# Mutational analysis of a nanobody designed against a coelacanth ETS domain

The target was an ETS domain-containing protein from the coelacanth *Latimeria chalumnae*. The site lay across several helices and their neighbouring loops, including the N-terminal segment.

Target sequence: SGPIQLWQFLLELLLDRSTQSVISWTGDGWEFKLSDPNEVAKLWGRRKNKPKMNYEKLSRGLRYYYHKNIIHKTGGKRYVYRFVCDVQSLLGKTAEELHAILDVRARDQN

Starting nanobody (VHH) sequence: QVQLQESGGGLVQAGGSLRLSCAASGSIDDIAFLGWYRQAPGKLRELVAAILFRVLLVYADSVKGRFTISRDNAKNTVYLQMNSLKAEDTAVYYCNARTLEDIDLYQYWGQGTQVTVSS

In silico complex, binder last:
Amino acid sequence: SGPIQLWQFLLELLLDRSTQSVISWTGDGWEFKLSDPNEVAKLWGRRKNKPKMNYEKLSRGLRYYYHKNIIHKTGGKRYVYRFVCDVQSLLGKTAEELHAILDVRARDQN
Amino acid sequence: QVQLQESGGGLVQAGGSLRLSCAASGSIDDIAFLGWYRQAPGKLRELVAAILFRVLLVYADSVKGRFTISRDNAKNTVYLQMNSLKAEDTAVYYCNARTLEDIDLYQYWGQGTQVTVSS
Repeated sequence: SGPIQLWQFLLELLLDRSTQSVISWTGDGWEFKLSDPNEVAKLWGRRKNKPKMNYEKLSRGLRYYYHKNIIHKTGGKRYVYRFVCDVQSLLGKTAEELHAILDVRARDQN
Repeated sequence: QVQLQESGGGLVQAGGSLRLSCAASGSIDDIAFLGWYRQAPGKLRELVAAILFRVLLVYADSVKGRFTISRDNAKNTVYLQMNSLKAEDTAVYYCNARTLEDIDLYQYWGQGTQVTVSS
């Protein structure tokens, strides 16, 4: 195993009820929103020991994933992304099952 | 690489308790999924309980309130505490781990431990 990757960290936060105010599932499959992108970047910087981490740098990391088919940007919605890798096989749950466990409800993302 | 060794199975009367252990070689902090499946004769293997990314505990509906999954990082061990056992809990219980190397998913299974609940 190697050091934690950004996409794995984001998934970890999305599974943690205590961070739902800063990053959450939208309720549409594996789509998620960074409700507080600066706080997410701060948490990521803390995890990687990079105190100068910010959303601009984090978002460049997310754009790297588009080519690798790990995460894609949801067009027309600010701070909204979607896992396109096989999260279901990793977690052993469908998105709908996970949403039920975490009490996720579909929300207006504007 | 992860190798998994289960222990703690056996014969127990209905209403009794057992604790299963699964010892893992390597660091379980790098494991994205760590949990227990079971398979009764003539049935498909089913998820019983799991710990996802060290933060989310999930359970099959049939075991909620009776089974508790936990882990001890110092011993690289995951536990399944099984209380109020029923005949329908009789099965071979398998430890399962899923790890990532970059985006590649790897699964590991233990050999299984038999749990038999007598009425």

All structures, and every gain, loss or neutral effect described here, were computed rather than measured. Residues were numbered sequentially along each chain, not by an antibody scheme.

In the starting model, the nanobody's CDR1 lay near target Ser1, Leu90 and Leu91. CDR2 covered the target helix bearing Gln8, Leu11, Glu12 and Leu15 and reached Ile101 and Leu102, while CDR3 met target residues including Trp7, Lys68, Ser89 and Leu90. Each step applied mutations chosen by a script to the best design so far, and only the nanobody was mutated.

## 1. Asp102Trp

The modeled complex suggested that Asp102Trp left binding about the same as in the starting design. In CDR3, Asp102 had formed a salt bridge with target Lys68. Tryptophan instead lay against target Gln5, Tyr64, Tyr65 and Ile70, with a backbone hydrogen bond to Gln8. The added surface may only have compensated for the lost charge pair, and aspartate was retained.

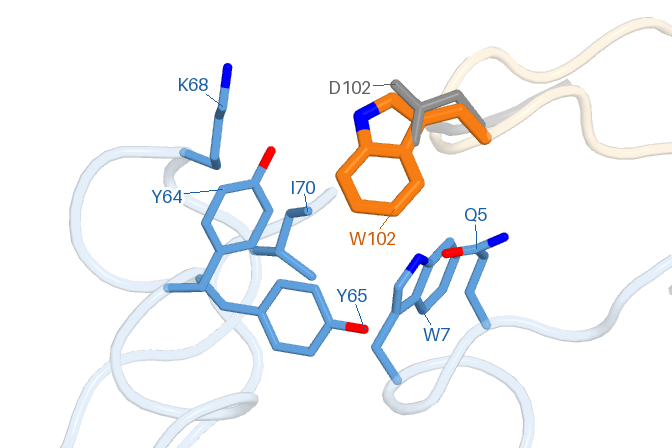
Asp102Trp, with the old side chain in gray, the new one in orange, and target residues including Tyr64, Tyr65 and Lys68 in blue. The close-ups each come from a single predicted structure, whose polar contacts are dashed; only those that persist from model to model count as bonds in the text.

## 2. Asp30Asn/Ala32Gly

The Asp30Asn/Ala32Gly variant was predicted to bind more tightly than the starting design. In CDR1, Asp30 had hydrogen-bonded to target Ser1; Asn30 stayed against that residue but bonded to the backbone of Gly2. Ala32 had rested on target Leu90, whereas glycine only grazed Leu90 and Leu91. Elsewhere, nanobody Arg98 gained contact with target Leu90, while nanobody Leu100 and Ile103 drew away from target Gln8 and Ile70, respectively.

An amide can donate a hydrogen bond to a backbone carbonyl, and glycine may have let the loop settle differently, but the two contributions were not separated. Both mutations were carried forward.

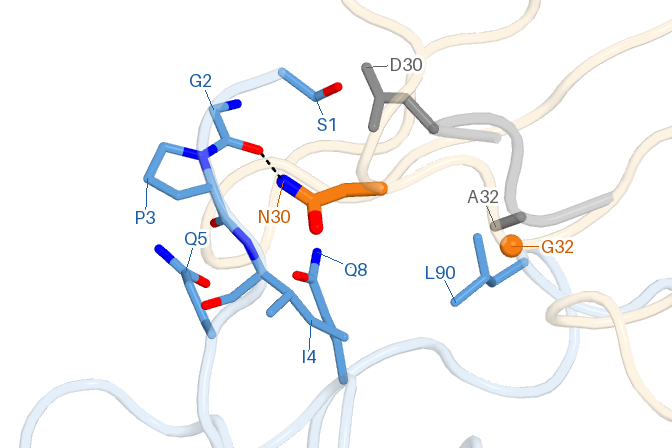
Asp30Asn/Ala32Gly beside target Ser1, Gly2, Gln8 and Leu90.

## 3. Phe53Gln

Between the best design so far and the Phe53Gln variant, the better predicted binder was the variant. The CDR2 phenylalanine had contacted target Gln8, Leu11, Glu12, Leu15, Leu90 and Leu91. Glutamine gave up the last two, stayed against Leu11, Glu12 and Leu15, and hydrogen-bonded to the backbone of Gln8. A slimmer, polar side chain plausibly suited this partly polar helix face, and Gln53 was adopted.

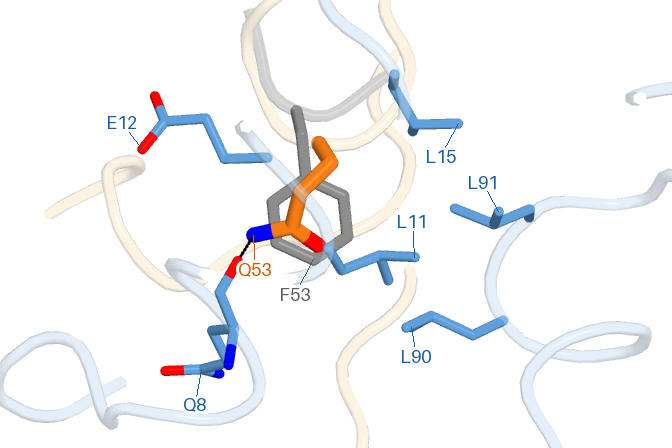
Phe53Gln with target Gln8, Leu11, Glu12 and Leu15.

## 4. Gly32Trp

Under Gly32Trp, predicted affinity fell sharply. Gly32 had sat at the edge of target Leu90 and Leu91, and with tryptophan the complex could not be placed reliably. There was probably no room for an indole at this point in CDR1. Glycine was kept.

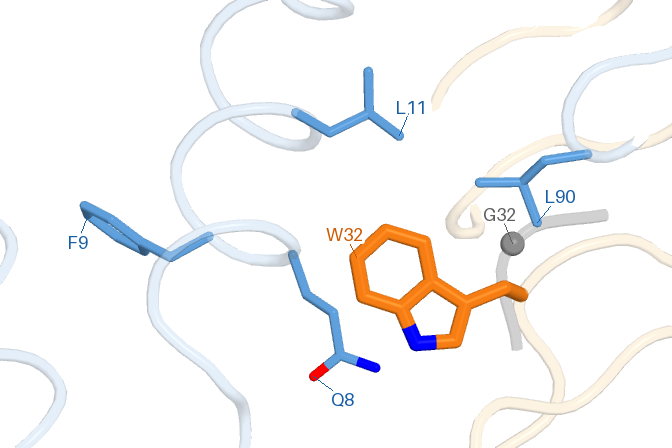
Gly32Trp near target Gln8, Phe9, Leu11 and Leu90.

## 5. Leu56Gly

Modeling suggested that Leu56Gly greatly loosened binding. In CDR2, Leu56 had nestled against target Leu15, Ile101 and Leu102, whereas the variant had no dependable binding geometry. Removing the side chain likely removed a hydrophobic anchor, and the mutation was discarded.

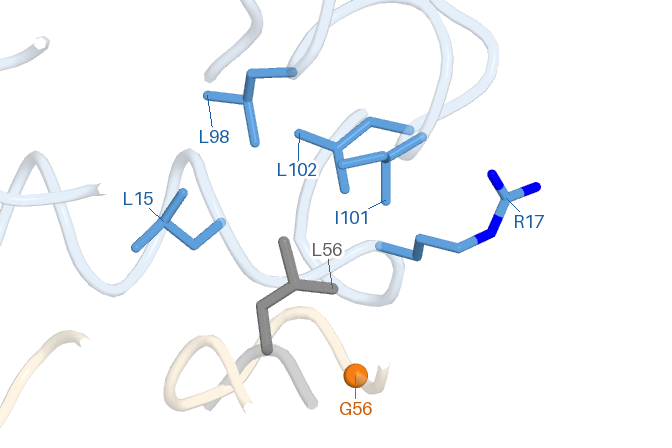
Leu56Gly with target Leu15, Ile101 and Leu102.

## 6. Arg98Gly/Glu101Arg

The Arg98Gly/Glu101Arg variant was predicted to bind far more weakly than the best design so far. In CDR3, Arg98 had hydrogen-bonded to the backbone of target Ser89 and leaned on Leu90; glycine did neither. Nanobody position 101 made no lasting target contact as either residue. Loss of Arg98 was thus the likelier cause, although this step could not isolate it. Neither mutation was kept.

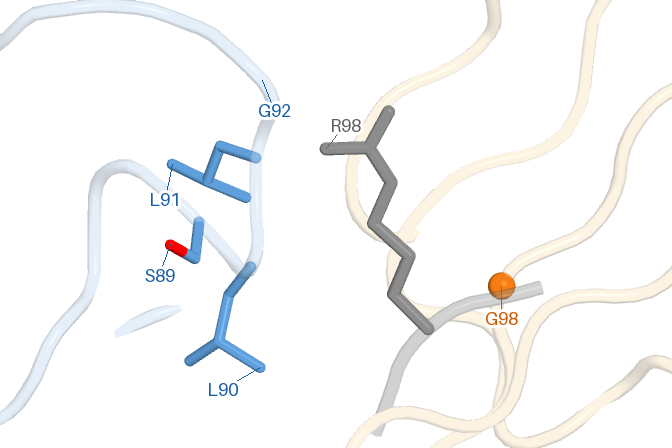
Arg98Gly beside target Ser89, Leu90, Leu91 and Gly92.

## 7. Arg98Met

Of the Arg98Met variant and the best design so far, the latter was by far the better predicted binder. Methionine only brushed target Ser89 and Leu90, and could not replace the arginine's hydrogen bond to the backbone. A long side chain alone appeared insufficient, which pointed to a role for the guanidinium group. Arg98 remained.

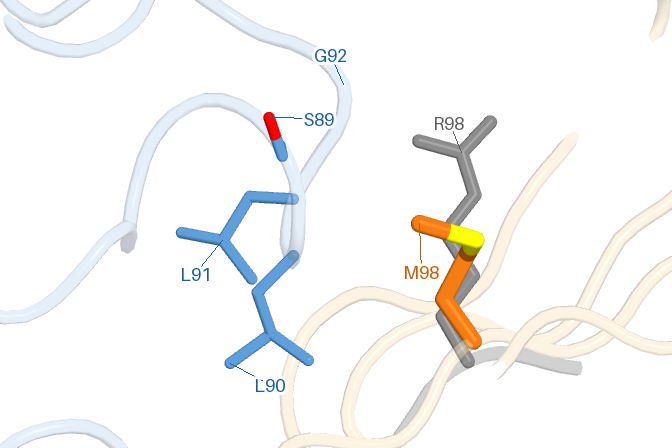
Arg98Met with target Ser89 and Leu90.

## 8. Thr99Met/Leu105Val

Under Thr99Met/Leu105Val, computed affinity held steady. In CDR3, residue 99 remained marginal to target Leu90, and valine preserved the contacts of Leu105 with target Ser89 and Leu90. Nanobody Asn30 gained a hydrogen bond to target Gln8, while nanobody Gln53 lost its bond to that residue's backbone. The smaller aliphatic side chain seemed adequate at position 105, but the pair was not carried forward.

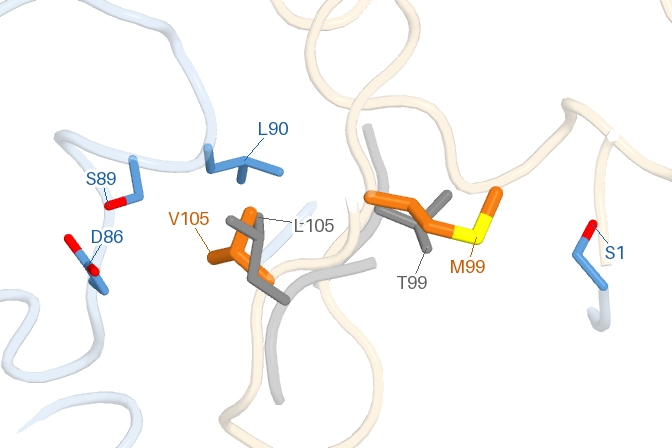
Thr99Met/Leu105Val near target Asp86, Ser89 and Leu90.

## 9. Leu105Gly

The prediction for Leu105Gly was much looser binding. Leucine had covered target Ser89 and Leu90, and without it no well-defined complex emerged. Together with the tolerance of valine, this suggested that some aliphatic bulk was needed, either to meet the target or to steady CDR3. Leucine was retained.

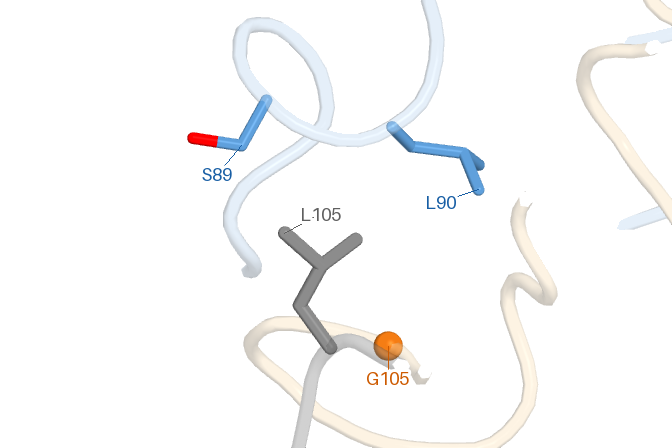
Leu105Gly, overlaid on the earlier design's pose, with target Ser89 and Leu90.

## 10. Arg54Gln

The Arg54Gln variant and the best design so far were expected to bind about equally. In CDR2, Arg54 had formed a salt bridge with target Glu12 but also lay near the positive charge of target Arg47. Glutamine kept only a faint contact with Glu12. Losing an attraction and a repulsion together may have cancelled out, and arginine stayed.

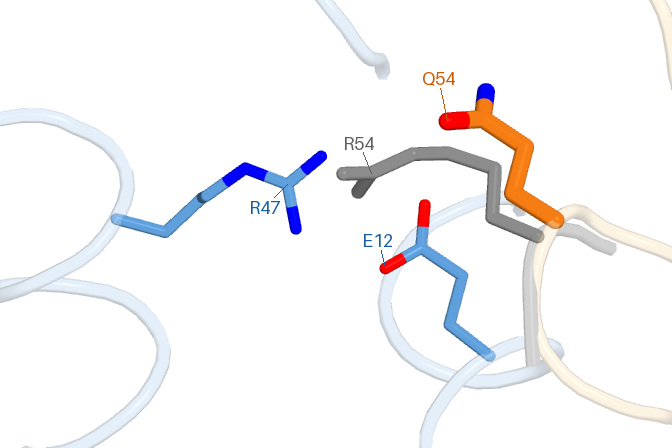
Arg54Gln with target Glu12 and Arg47.

## 11. Ser27Gly

Of the Ser27Gly variant and the best design so far, neither was the better predicted binder. Serine and glycine both merely skimmed target Ser1, so this CDR1 side chain probably contributed little. The design was left unchanged.

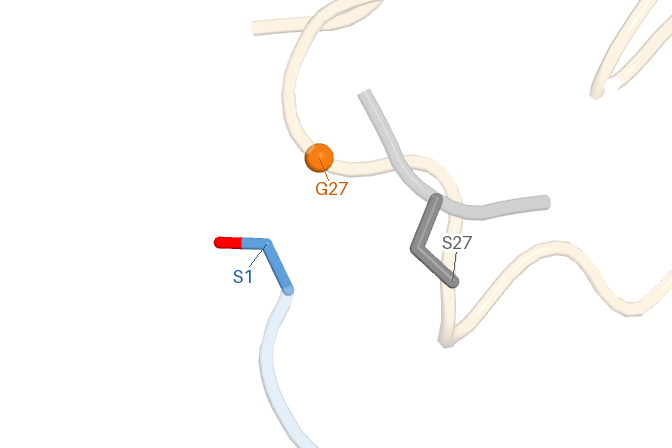
Ser27Gly beside target Ser1, with the earlier nanobody overlaid on the new pose.

## 12. Ser27Glu/Leu56Phe

With Ser27Glu/Leu56Phe, predicted affinity dropped steeply. Glu27 lost the serine's slight contact with target Ser1, while Phe56 kept the leucine's partners, target Leu15, Ile101 and Leu102, and added Leu98. These contacts did not explain the drop. A poorly fitting ring or the new charge could have been responsible, and both mutations were set aside.

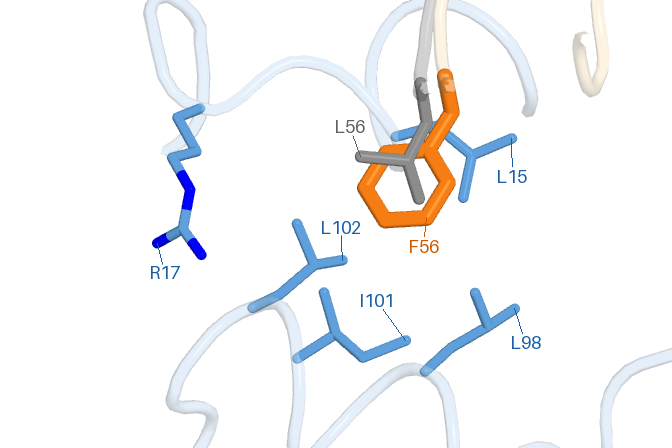
Leu56Phe among target Leu15, Leu98, Ile101 and Leu102.

## 13. Gly32Asp

Modeling indicated that Gly32Asp severely weakened binding. Where glycine had lain lightly beside target Leu90 and Leu91, aspartate yielded no trustworthy arrangement of the complex. A carboxylate is costly to bury beside leucines, and the similar result with tryptophan suggested that space was also limiting. Gly32 was again retained.

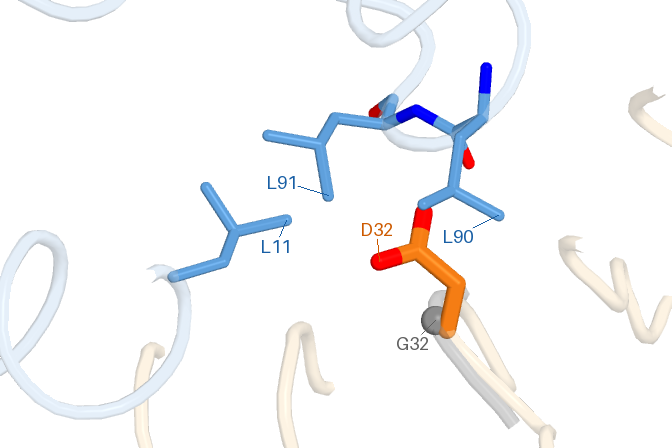
Gly32Asp, overlaid on the earlier design's pose, with target Leu11, Leu90 and Leu91.

## 14. Asn30Lys/Leu100Ser

The Asn30Lys/Leu100Ser variant was computed to bind much more weakly than the best design so far. Asn30 had hydrogen-bonded to the backbone of target Gly2, and Leu100 in CDR3 had rested against target Trp7, Cys85 and Leu90. The variant could not be positioned with confidence. Either a long cation near the target's N-terminus or a small polar residue on that hydrophobic patch might have caused this, and neither was kept.

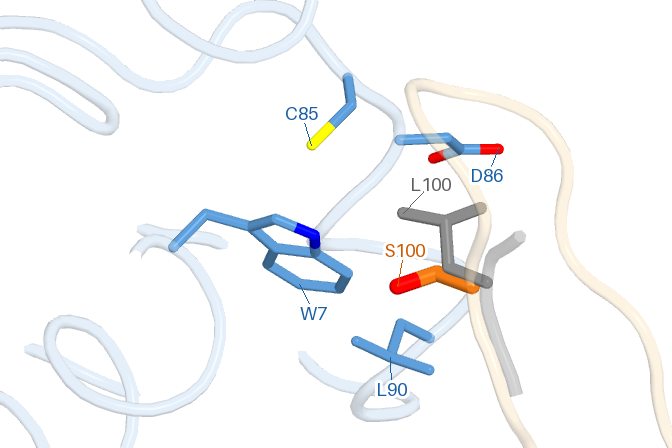
Leu100Ser, overlaid on the earlier design's pose, with target Trp7, Cys85, Asp86 and Leu90.

## 15. Ile103Leu

Between the best design so far and the Ile103Leu variant, the prediction favored the variant. In CDR3, Ile103 had made only glancing contact with target Lys68, Asn69 and Cys85, whereas leucine settled against Asn69 and Cys85. Moving the branch point away from the backbone may have improved the fit.

Elsewhere, nanobody Asn30 and Arg54 gained packing against target Ile4 and Glu12, respectively. Nanobody Gln53 lost its hydrogen bond to the target Gln8 backbone, and nanobody Leu105 parted from target Leu90. Leu103 was carried forward.

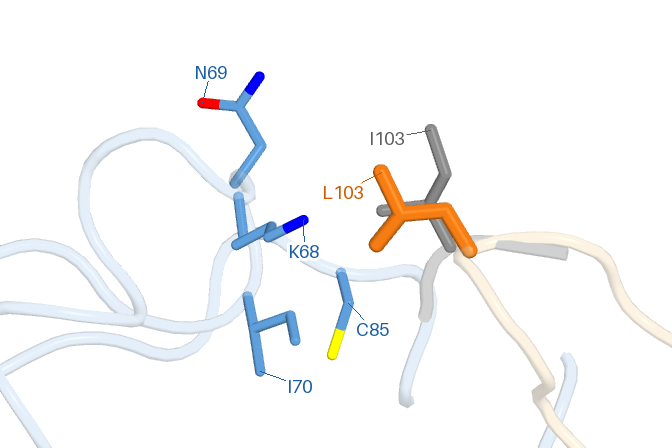
Ile103Leu with target Lys68, Asn69, Ile70 and Cys85.

## 16. Leu103Trp

Under Leu103Trp, expected affinity went down substantially. Tryptophan exchanged the leucine's contacts with target Asn69 and Cys85 for Trp7 and Ile70. The ring was presumably too large for the niche that leucine had occupied, and leucine was kept.

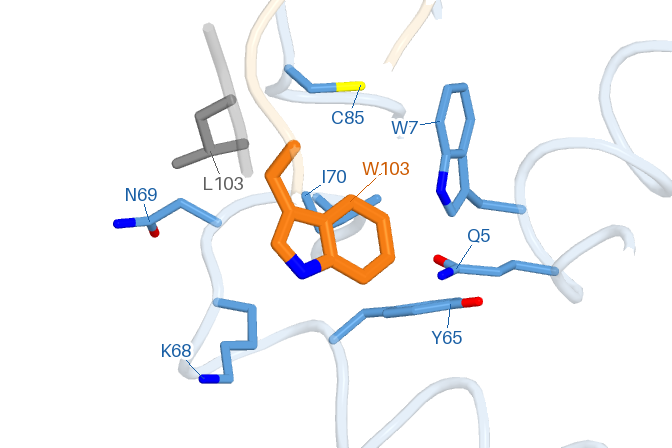
Leu103Trp among target Trp7, Asn69, Ile70 and Cys85.

## 17. Asn30Asp/Gln53Pro

The model suggested that Asn30Asp/Gln53Pro greatly loosened binding. Asn30 had by then formed hydrogen bonds with target Ser1, Gly2 and Gln8 and touched Ile4, while Gln53 lay against target Gln8, Leu11 and Glu12. No reliable binding mode was found for the variant. Aspartate lacks the amide's hydrogen-bond donor, and proline could have distorted CDR2, but their effects could not be told apart. Both were rejected.

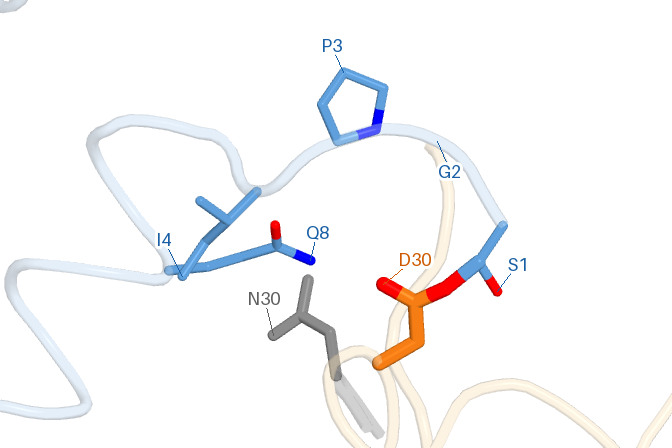
Asn30Asp beside target Ser1, Gly2, Ile4 and Gln8.

## 18. Leu56Tyr

The Leu56Tyr variant was predicted to bind more weakly than the best design so far. Of the leucine's partners, target Leu15, Ile101 and Leu102, tyrosine retained only Ile101. Nanobody Asn30 shifted its packing from target Ile4 to Ser1 and Gly2, nanobody Leu52 gained target Lys93, and nanobody Val55 lost target Asp16. A rigid ring with a polar tip seemed a poorer match for this aliphatic patch, and Leu56 remained.

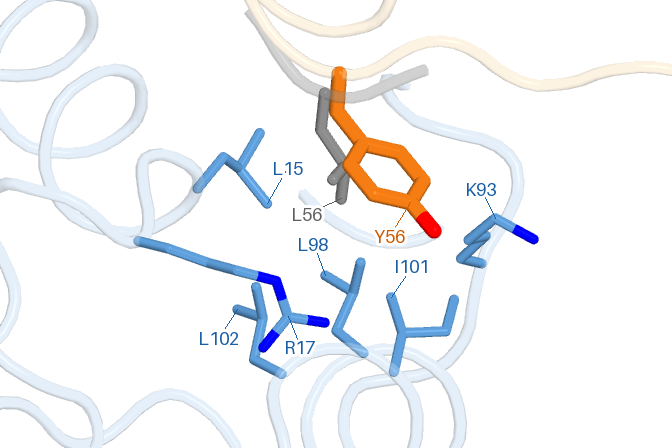
Leu56Tyr with target Leu15, Lys93, Ile101 and Leu102.

## The resulting design and the target's preferences

The best design overall arose in step 15 and carried Asp30Asn/Ala32Gly/Phe53Gln/Ile103Leu. It was predicted to bind far better than the starting nanobody, and its interface was modeled with confidence.

Final nanobody sequence: QVQLQESGGGLVQAGGSLRLSCAASGSIDNIGFLGWYRQAPGKLRELVAAILQRVLLVYADSVKGRFTISRDNAKNTVYLQMNSLKAEDTAVYYCNARTLEDLDLYQYWGQGTQVTVSS

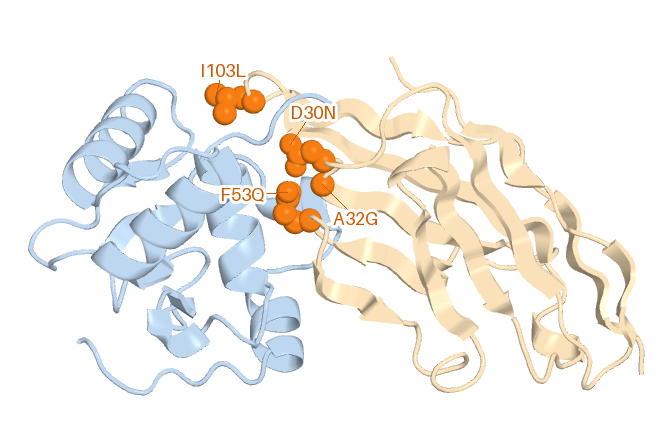
The final complex, with the target in pale blue, the nanobody in pale orange, and the side chains that differ from the start as orange spheres.

The predictions favored medium-sized aliphatic side chains on the target's hydrophobic patches. Leucine was preferred at nanobody position 56, against target Leu15, Ile101 and Leu102, and at position 103, against target Asn69 and Cys85. Position 105, beside target Ser89, accepted leucine or, in a paired change, valine. Nanobody Leu100 covered target Trp7, Cys85 and Leu90, although its importance was never tested alone. Nanobody Phe33, Leu52, Val55 and Val58 supplied further packing but were not varied.

Around these contacts, the predictions favored polar side chains able to donate hydrogen bonds: nanobody Arg98 at the backbone of target Ser89, Gln53 on the target helix bearing Gln8 and Glu12, and Asn30 at the target's N-terminus. The hydrogen bond of Gln53 did not persist, and the benefit of Asn30 was seen only together with Gly32. Nanobody positions 27, 54, 99 and 102 each tolerated a substitution without gain.

The predictions argued against bulk or negative charge at nanobody position 32, glycine at 56 or 105, large aromatic rings at 56 or 103, and replacement of Arg98. On this target, a side chain of fitting size and polarity appeared to matter more than one that touched more residues.